A minibinder against a thioredoxin domain-containing protein from Dyadobacter

The surface this binder covers on its target, a thioredoxin domain-containing protein from Dyadobacter, is partly nonpolar and partly polar. A loop proline and a helical leucine, arginine and tyrosine offer carbon to lean against, while a threonine, a serine and a glutamine offer hydrogen bonds. The binder, 63 residues long, lays four strands across this surface and also meets a stretch near the target's N terminus.

Target sequence: MFRKLFFLFLLLAASNGFAQTAAGTKKIAPFQIRLVNGQQYTSSQLAAGPVVLIYFSPDCEHCQDFTKDLLKNYSVVANKQVVMVTFQSMDMLKPFVSQHSLGTYPNFKVGTEGTSYLVQRYYQIRSFPYIAIYDKKGNLVRTFEGEQPHSEIFKAMKQI

Starting binder sequence: MLLVVFSDDGRALMFYRDENGEEAAFFFSKEEDNLYEINKEQFLELLDKYFPEAREEFDRLFQ

A model of the two together, with the target as the first chain:
């Protein structure tokens, strides 16, 4: 009995490992996306600081409208890391990136996870856009899914 | 609709089962900075290697 508890404490002290189940996780998805320039970008490449993850589809009207409004209100994310993830092909992603000039914003990483659907599954996403907002400590602060008032999303972004 | 994630400073493992019973597994190596889509046998090997204390709970949830 005592030796099993001792080994358990040693394992906890030696690693930061933890188990998570279903939606409501406090950590950002362990994503890997391909950017329009062909390079991969991963969650381990995030710098310290706040992160806004946006899951979208280029052919989604609400995603188009949100992206336009976000860029009109760029100050809410100007000092934050923005990661935009789709499941759609590069042929669909490239026009979206070009249309919104997303390559001109140094804090934006925009890419596709392809057919892995890891990020979509991780957050159990059912409608687009999906937004997950993380503070500088890496804690999930707020999520939004589907058509939501943009002012409420921007308010949440300002508070991190 | 079951999801587990196990992670530490060096890696993350993810296992997913949808409502139809379709399964998917992933291994993210932080050292290699790379994501691997893996099968269940590979997932269990990596789980036993990196998160052996979690195996009993995984078996309970995903039996």
């Amino acid at each position: 009995m005592f030796r099993k508890l001792f080994f358990l404490f040693l394992l906890l002290a030696a690693s930061n490992g933890f188990a998570q189940t279903a939606a409501g996780t406090k950590k950002i998805a362990p994503f890997q996306i391909r950017l329009v320039n062909g390079q991969q970008y991963t969650s381990s490449q995030l710098a310290a600081g706040p992160v806004v993850l946006i899951y979208f589809s280029p052919d989604c009207e609400h995603c188009q409208d949100f992206t336009k409004d976000l860029l009109k209100n760029y100050s809410v994310v100007a000092n934050k890391q923005v990661v935009m993830v789709t499941f759609q092909s590069m042929d669909m992603l490239k026009p979206f990136v070009s249309q919104h000039s997303l390559g001109t914003y140094p804090n934006f990483k925009v890419g596709t996870e392809g057919t892995s659907y890891l990020v979509q599954r991780y957050y159990q996403i059912r409608s687009f856009p999906y937004i997950a907002i993380y503070d500088k400590k890496g804690n999930l602060v707020r999520t939004f899914e589907g058509e939501q008032p943009h002012s409420e999303i921007f308010k949440a972004m300002k508070q991190i | 609709m079951l999801l587990v994630v196990f992670s530490d400073d060096g890696r993350a493992l993810m296992f997913y089962r949808d409502e139809n019973g379709e399964e998917a597994a992933f291994f993210f190596s932080k050292e290699e900075d790379n994501l691997y889509e893996i099968n269940k046998e590979q997932f269990l090997e990596l789980l036993d290697k990196y998160f052996p204390e979690a195996r009993e709970e995984f078996d309970r949830l995903f039996q």

All the structures and outcomes here are computed predictions, and none has been tested at the bench. Each mutant is made from the baseline, meaning the best design so far, and is compared with it. Replacements are always in the binder.

We begin with F to S at position 28, in the third strand, where the phenylalanine rests against the target's P30, T42 and S44. The mutant is predicted to bind much more weakly. It cannot be placed on the target with confidence, so there are no new contacts to read. Serine is probably too small and polar to cover the proline as the ring does.

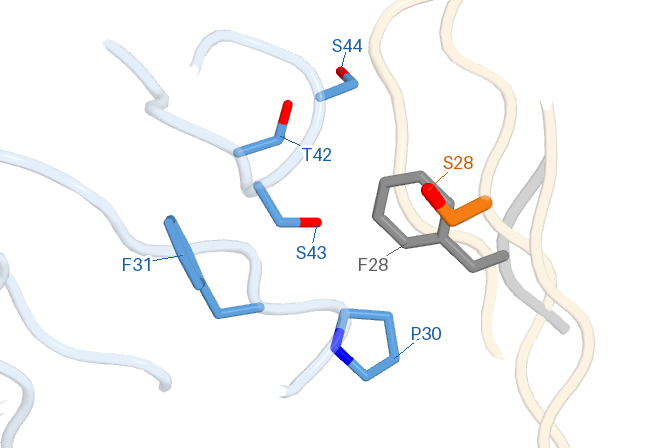
F to S at position 28, with the old side chain in gray, the new one in orange, and target residues including P30, T42 and S44 in blue. Only one of the repeated predictions is pictured each time, with dashes for its possible hydrogen bonds; some don't hold up in repeat predictions, and the text doesn't count them.

F to Y at position 28 keeps the ring that meets target P30, T42 and S44 and adds a hydroxyl. This too is a large predicted loss, with no reliable arrangement of the complex. An aromatic ring is evidently not sufficient, and I suspect the site has either no room or no partner for the hydroxyl.

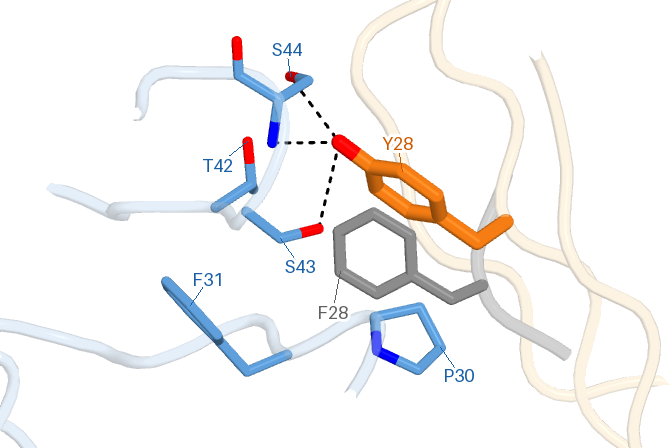
F to Y at position 28, beside target P30, T42 and S44.

Next comes D to A at position 8, a loop residue that only grazes the target's S15, N16 and G17. The replacement is predicted to be very damaging, and the binder's placement becomes uncertain. Such faint contacts do not explain this, though the aspartate may help shape the binder's own loop.

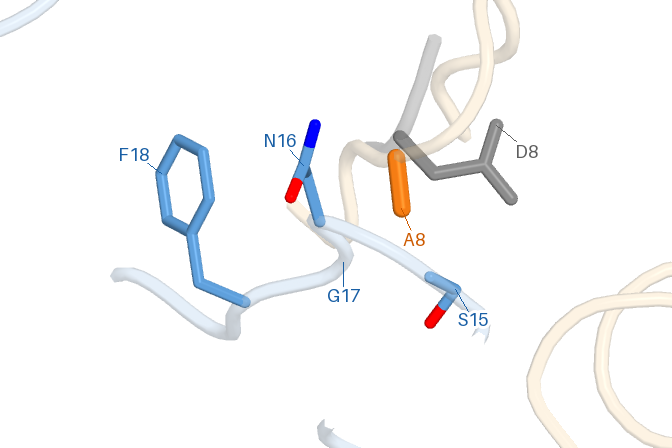
D to A at position 8, overlaid on the baseline pose near target S15, N16 and G17.

One mutant combines N to R at position 34, N to S at position 39 and E to G at position 53. Binder N34, in the fourth strand, brushes target Q32 and Q40, while N39 in a loop and E53 in the second helix have no lasting contact with the target. Predicted binding is far weaker, and no trustworthy complex emerges. A bulky arginine at the interface or a glycine loosening the helix could be responsible, but the effects cannot be separated.

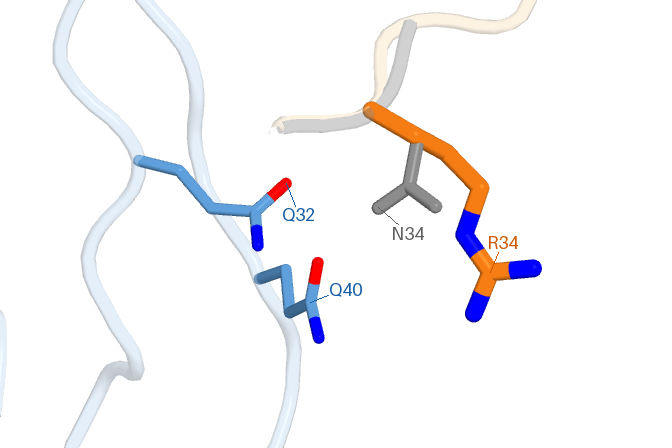
N to R at position 34, overlaid on the baseline pose near target Q32 and Q40.

M to H at position 14 changes a second-strand residue that lies against the target's L118, R121 and Y122. The result is a large predicted loss, leaving the binding geometry unresolved. Methionine is flexible and nonpolar, and a rigid, polar imidazole is probably a poor match for the carbon-rich face of that helix.

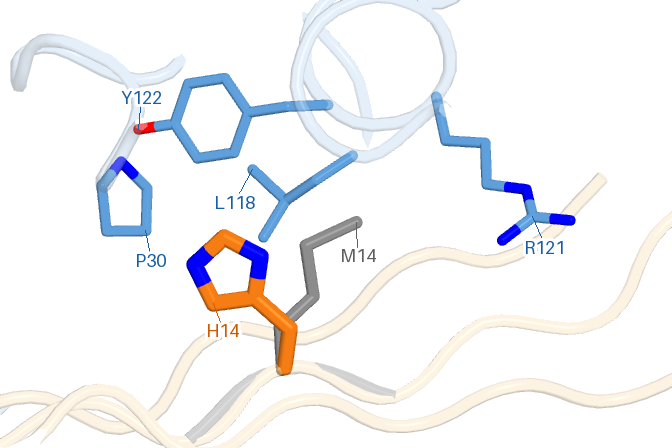
M to H at position 14, superposed on the baseline pose with target P30, L118, R121 and Y122.

In the fourth strand, D to G at position 33 replaces an aspartate that hydrogen bonds to target T42, S44 and Q45 and sits snugly against the threonine. This is predicted to be very harmful, and the binder finds no definite seat. Glycine has no side chain to offer those polar groups, and it may also make the strand more flexible.

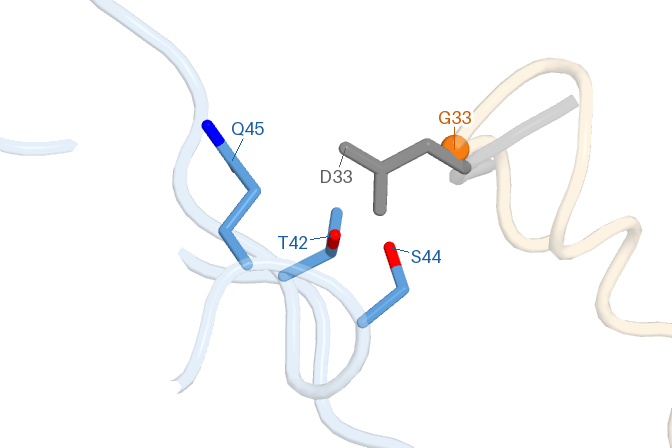
D to G at position 33, with target T42, S44 and Q45.

M to W at position 14 returns to the methionine touching target L118, R121 and Y122. This mutant is expected to bind much more weakly, and its contacts cannot be assigned. Tryptophan is largely nonpolar, so polarity alone cannot explain both results here. Taken with histidine, it suggests that the site prefers a slender, adaptable chain to a ring.

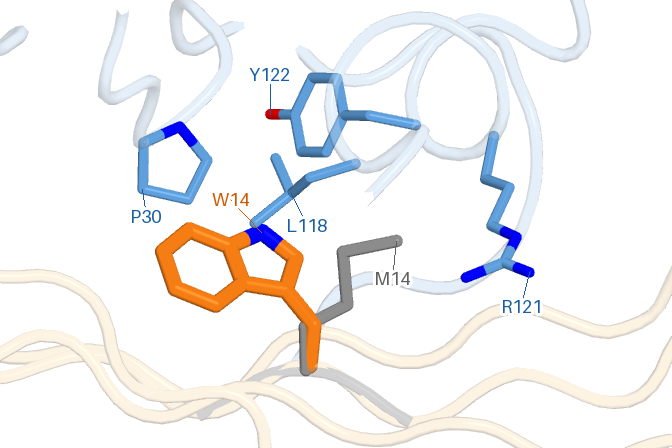
M to W at position 14, superposed on the baseline pose with target P30, L118, R121 and Y122.

D to L at position 9 alters a loop residue in glancing contact with target N16. The replacement is predicted to be tolerated, with essentially no change, and is not carried forward. The leucine makes no persistent contact. The binder shifts, bringing its L61 against target F18 and taking its L3 away from target A22, and these changes may roughly cancel.

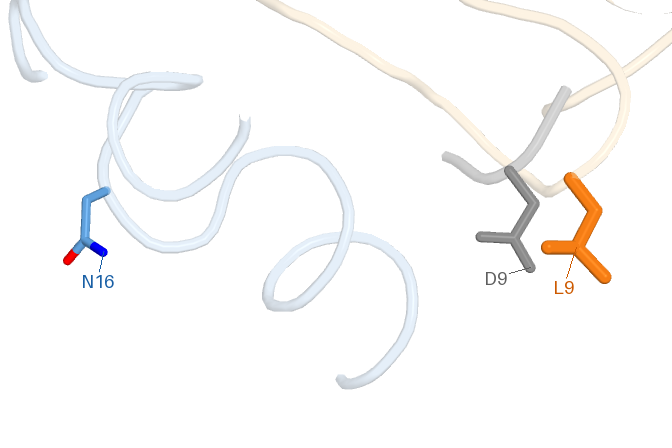
D to L at position 9, near target N16.

The next mutant joins F to Y at position 28, D to N at position 33 and N to K at position 34. On the target, the phenylalanine covers P30, T42 and S44, the aspartate bonds to T42, S44 and Q45, and the asparagine skims Q32 and Q40. Together the replacements give a large predicted loss and no dependable model of the complex. The tyrosine is predicted to be very harmful alone and could be enough, so we learn little about the other two.

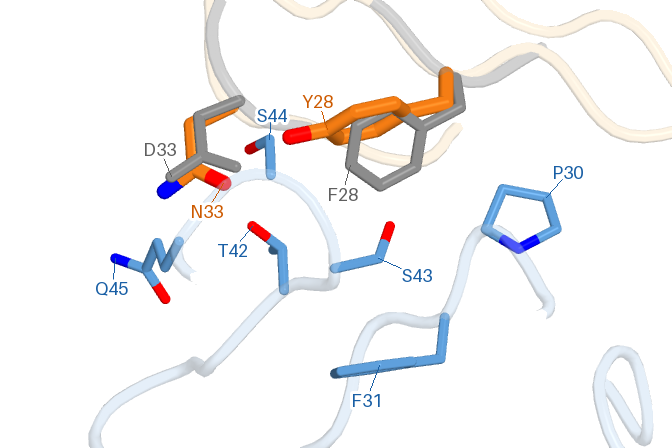
D to N at position 33 and F to Y at position 28, overlaid on the baseline pose with target P30, T42, S44 and Q45.

Another combination is D to E at position 9, F to V at position 28 and E to D at position 37. The two original acids lightly touch target N16 and S116, respectively, and the phenylalanine sits over target P30, T42 and S44. The mutant is predicted to bind far more weakly, with its position on the target in doubt. Since both acids keep their charge, the missing ring is my main suspect, although valine is not tested alone.

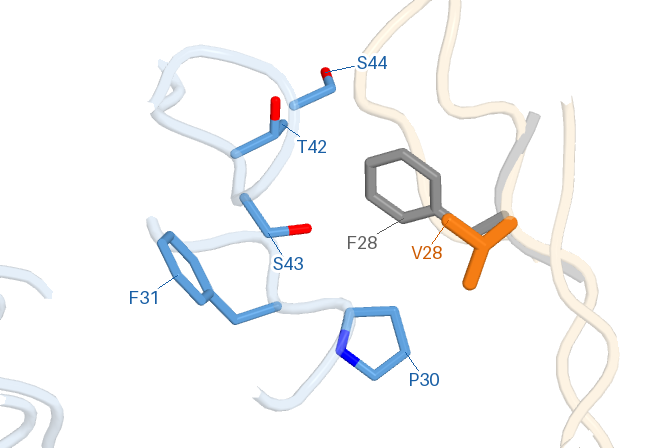
F to V at position 28, overlaid on the baseline pose with target P30, T42 and S44.

D to N at position 33 now appears by itself, at the aspartate that bonds to target T42, S44 and Q45. It is a predicted loss, though a smaller one than with glycine. There is again no secure placement to inspect. An amide keeps the size and some of the hydrogen bonding of a carboxylate, but is perhaps a weaker acceptor for the target's hydroxyls.

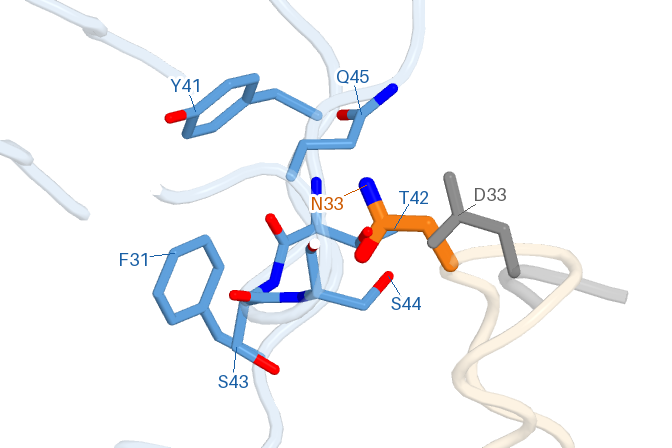
D to N at position 33, superposed on the baseline pose with target T42, S44 and Q45.

F to R at position 26 exchanges a third-strand ring that leans on target S116 and L118. The replacement is predicted to be harmful, and how the mutant would dock is unclear. A charged side chain is probably a poorer neighbor for the leucine. The starting design is still the baseline.

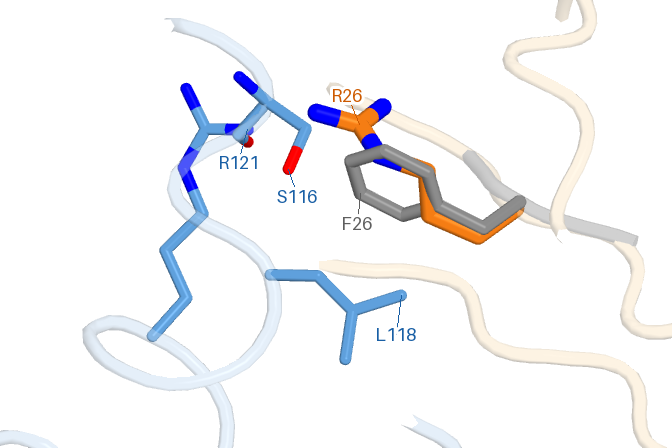
F to R at position 26, overlaid on the baseline pose with target S116, L118 and R121.

In the first strand, V to L at position 5 lengthens a side chain that contacts target Y122. This mutant is predicted to bind much more tightly and becomes the baseline. The binder shifts, and the leucine now lies against target A19. Binder L2 and V4 take over the contact with target Y122, binder V4 makes a backbone-to-backbone hydrogen bond with target Q20, and binder L3 leaves target A22. The benefit probably comes from reseating the whole strand more than from the extra carbon itself.

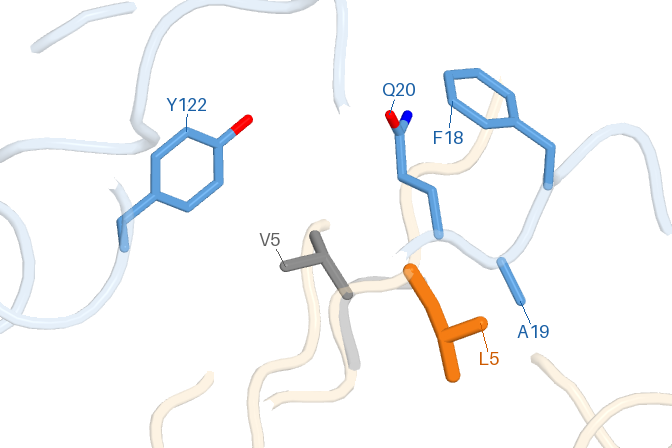
V to L at position 5, with target F18, A19, Q20 and Y122.

On this baseline come V to A at position 4, L to F at position 5 and L to Y at position 35. The valine meets target Q20 and Y122, and the first leucine meets target A19. Binder L35, in the fourth strand, contacts target Q32 and L118 and makes a backbone hydrogen bond to the glutamine. The set is predicted to be very damaging, and no convincing complex remains. Trimming one contact while enlarging two others may spoil the fit, but no single replacement can be blamed.

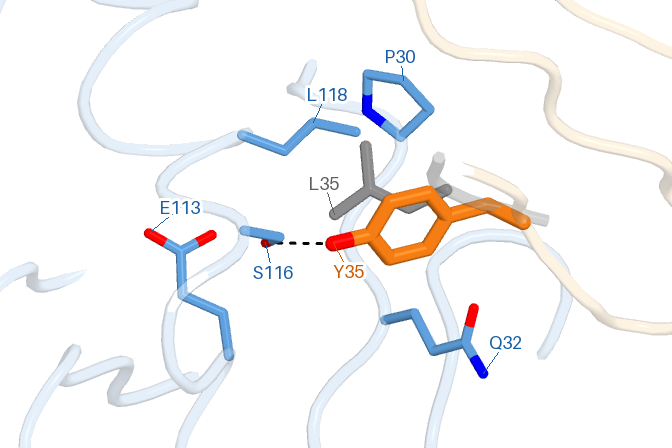
L to Y at position 35, with target P30, Q32, S116 and L118.

L to Y at position 2 changes a first-strand leucine that rests on target A22 and Y122 in the baseline. A large predicted loss follows. The new tyrosine touches target Q124 instead, and binder D8 loses its contact with target N16. The larger, more polar ring presumably cannot occupy the leucine's place, and its new contact does not seem to compensate.

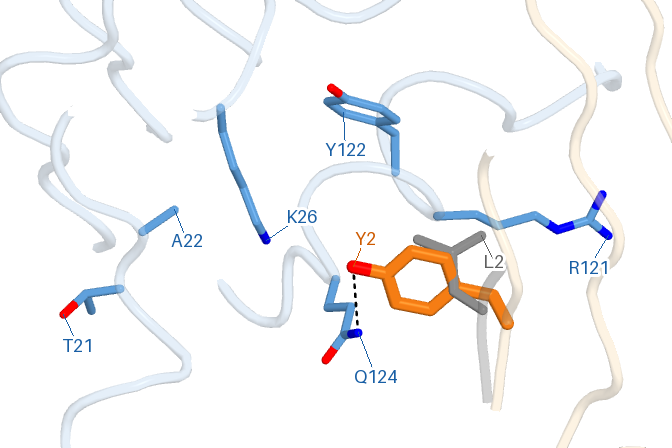
L to Y at position 2, with target A22, Y122 and Q124.

Then Y to F at position 16 is combined with N to Y at position 20 and D to N at position 33. In the baseline, the second-strand tyrosine lies along target R121, the loop asparagine has no regular target partner, and the aspartate bonds to target T42 and S44. The combination is predicted to be advantageous, and all three replacements are kept. Binder F16 reaches both R121 and Y122 on the target, binder Y20 still lacks a steady contact, and binder N33 keeps the hydrogen bond to target T42 only.

The binder also shifts. Its L2 moves from target Y122 to Q124, its M14 reaches target P30, and its A24 meets target R121. Its F6 gives up a backbone hydrogen bond with target F18, and its D8 leaves target N16. Removing the hydroxyl at position 16 may let the sheet settle closer to the target helix, but no mutant isolates that change. Since D to N is a predicted loss in the starting design, it may be either offset here or better suited to the new pose.

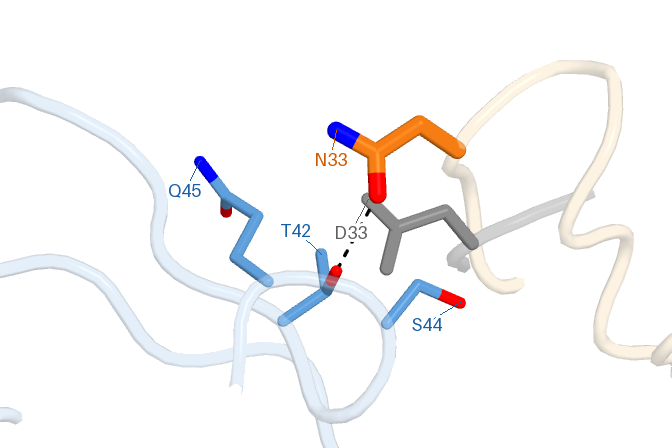
D to N at position 33, with target T42, S44 and Q45.

That mutant is the best design of the run. It carries V to L at position 5, Y to F at position 16, N to Y at position 20 and D to N at position 33. It is predicted to bind much more tightly than the start, through a confidently modelled interface.

Final binder sequence: MLLVLFSDDGRALMFFRDEYGEEAAFFFSKEENNLYEINKEQFLELLDKYFPEAREEFDRLFQ

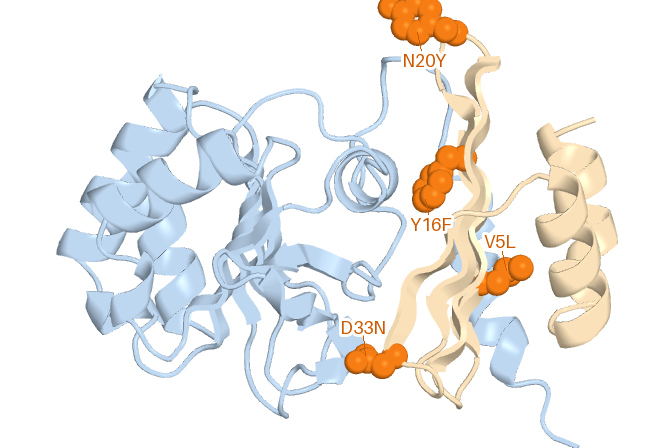
The final complex, with the target in pale blue, the binder in pale orange and the side chains that differ from the start as orange spheres.

What the predictions favor against this target is a closely fitted nonpolar sheet with polar contacts at its edges. The binder should offer phenylalanine at position 28 for target P30, T42 and S44, methionine at 14 for target P30 and L118, and phenylalanine at 26 for target S116 and L118. Leucine is favored over valine at position 5, apparently for how it seats the first strand. In the final model, binder V4, F6 and F16 gather around target Y122, and binder L35 meets target Q32 and L118. Position 33 needs a small hydrogen-bonding side chain for target T42, either aspartate or, alongside the other final replacements, asparagine. Binder N34 also hydrogen bonds to target Q32, and binder E19 forms a salt bridge with target R126, though neither is tested alone.

The predictions argue against shrinking the ring or adding a hydroxyl at position 28, and against histidine or tryptophan at 14, arginine at 26, glycine at 33 and tyrosine at 2. They also favor aspartate over alanine at position 8, even though it has little contact with the target.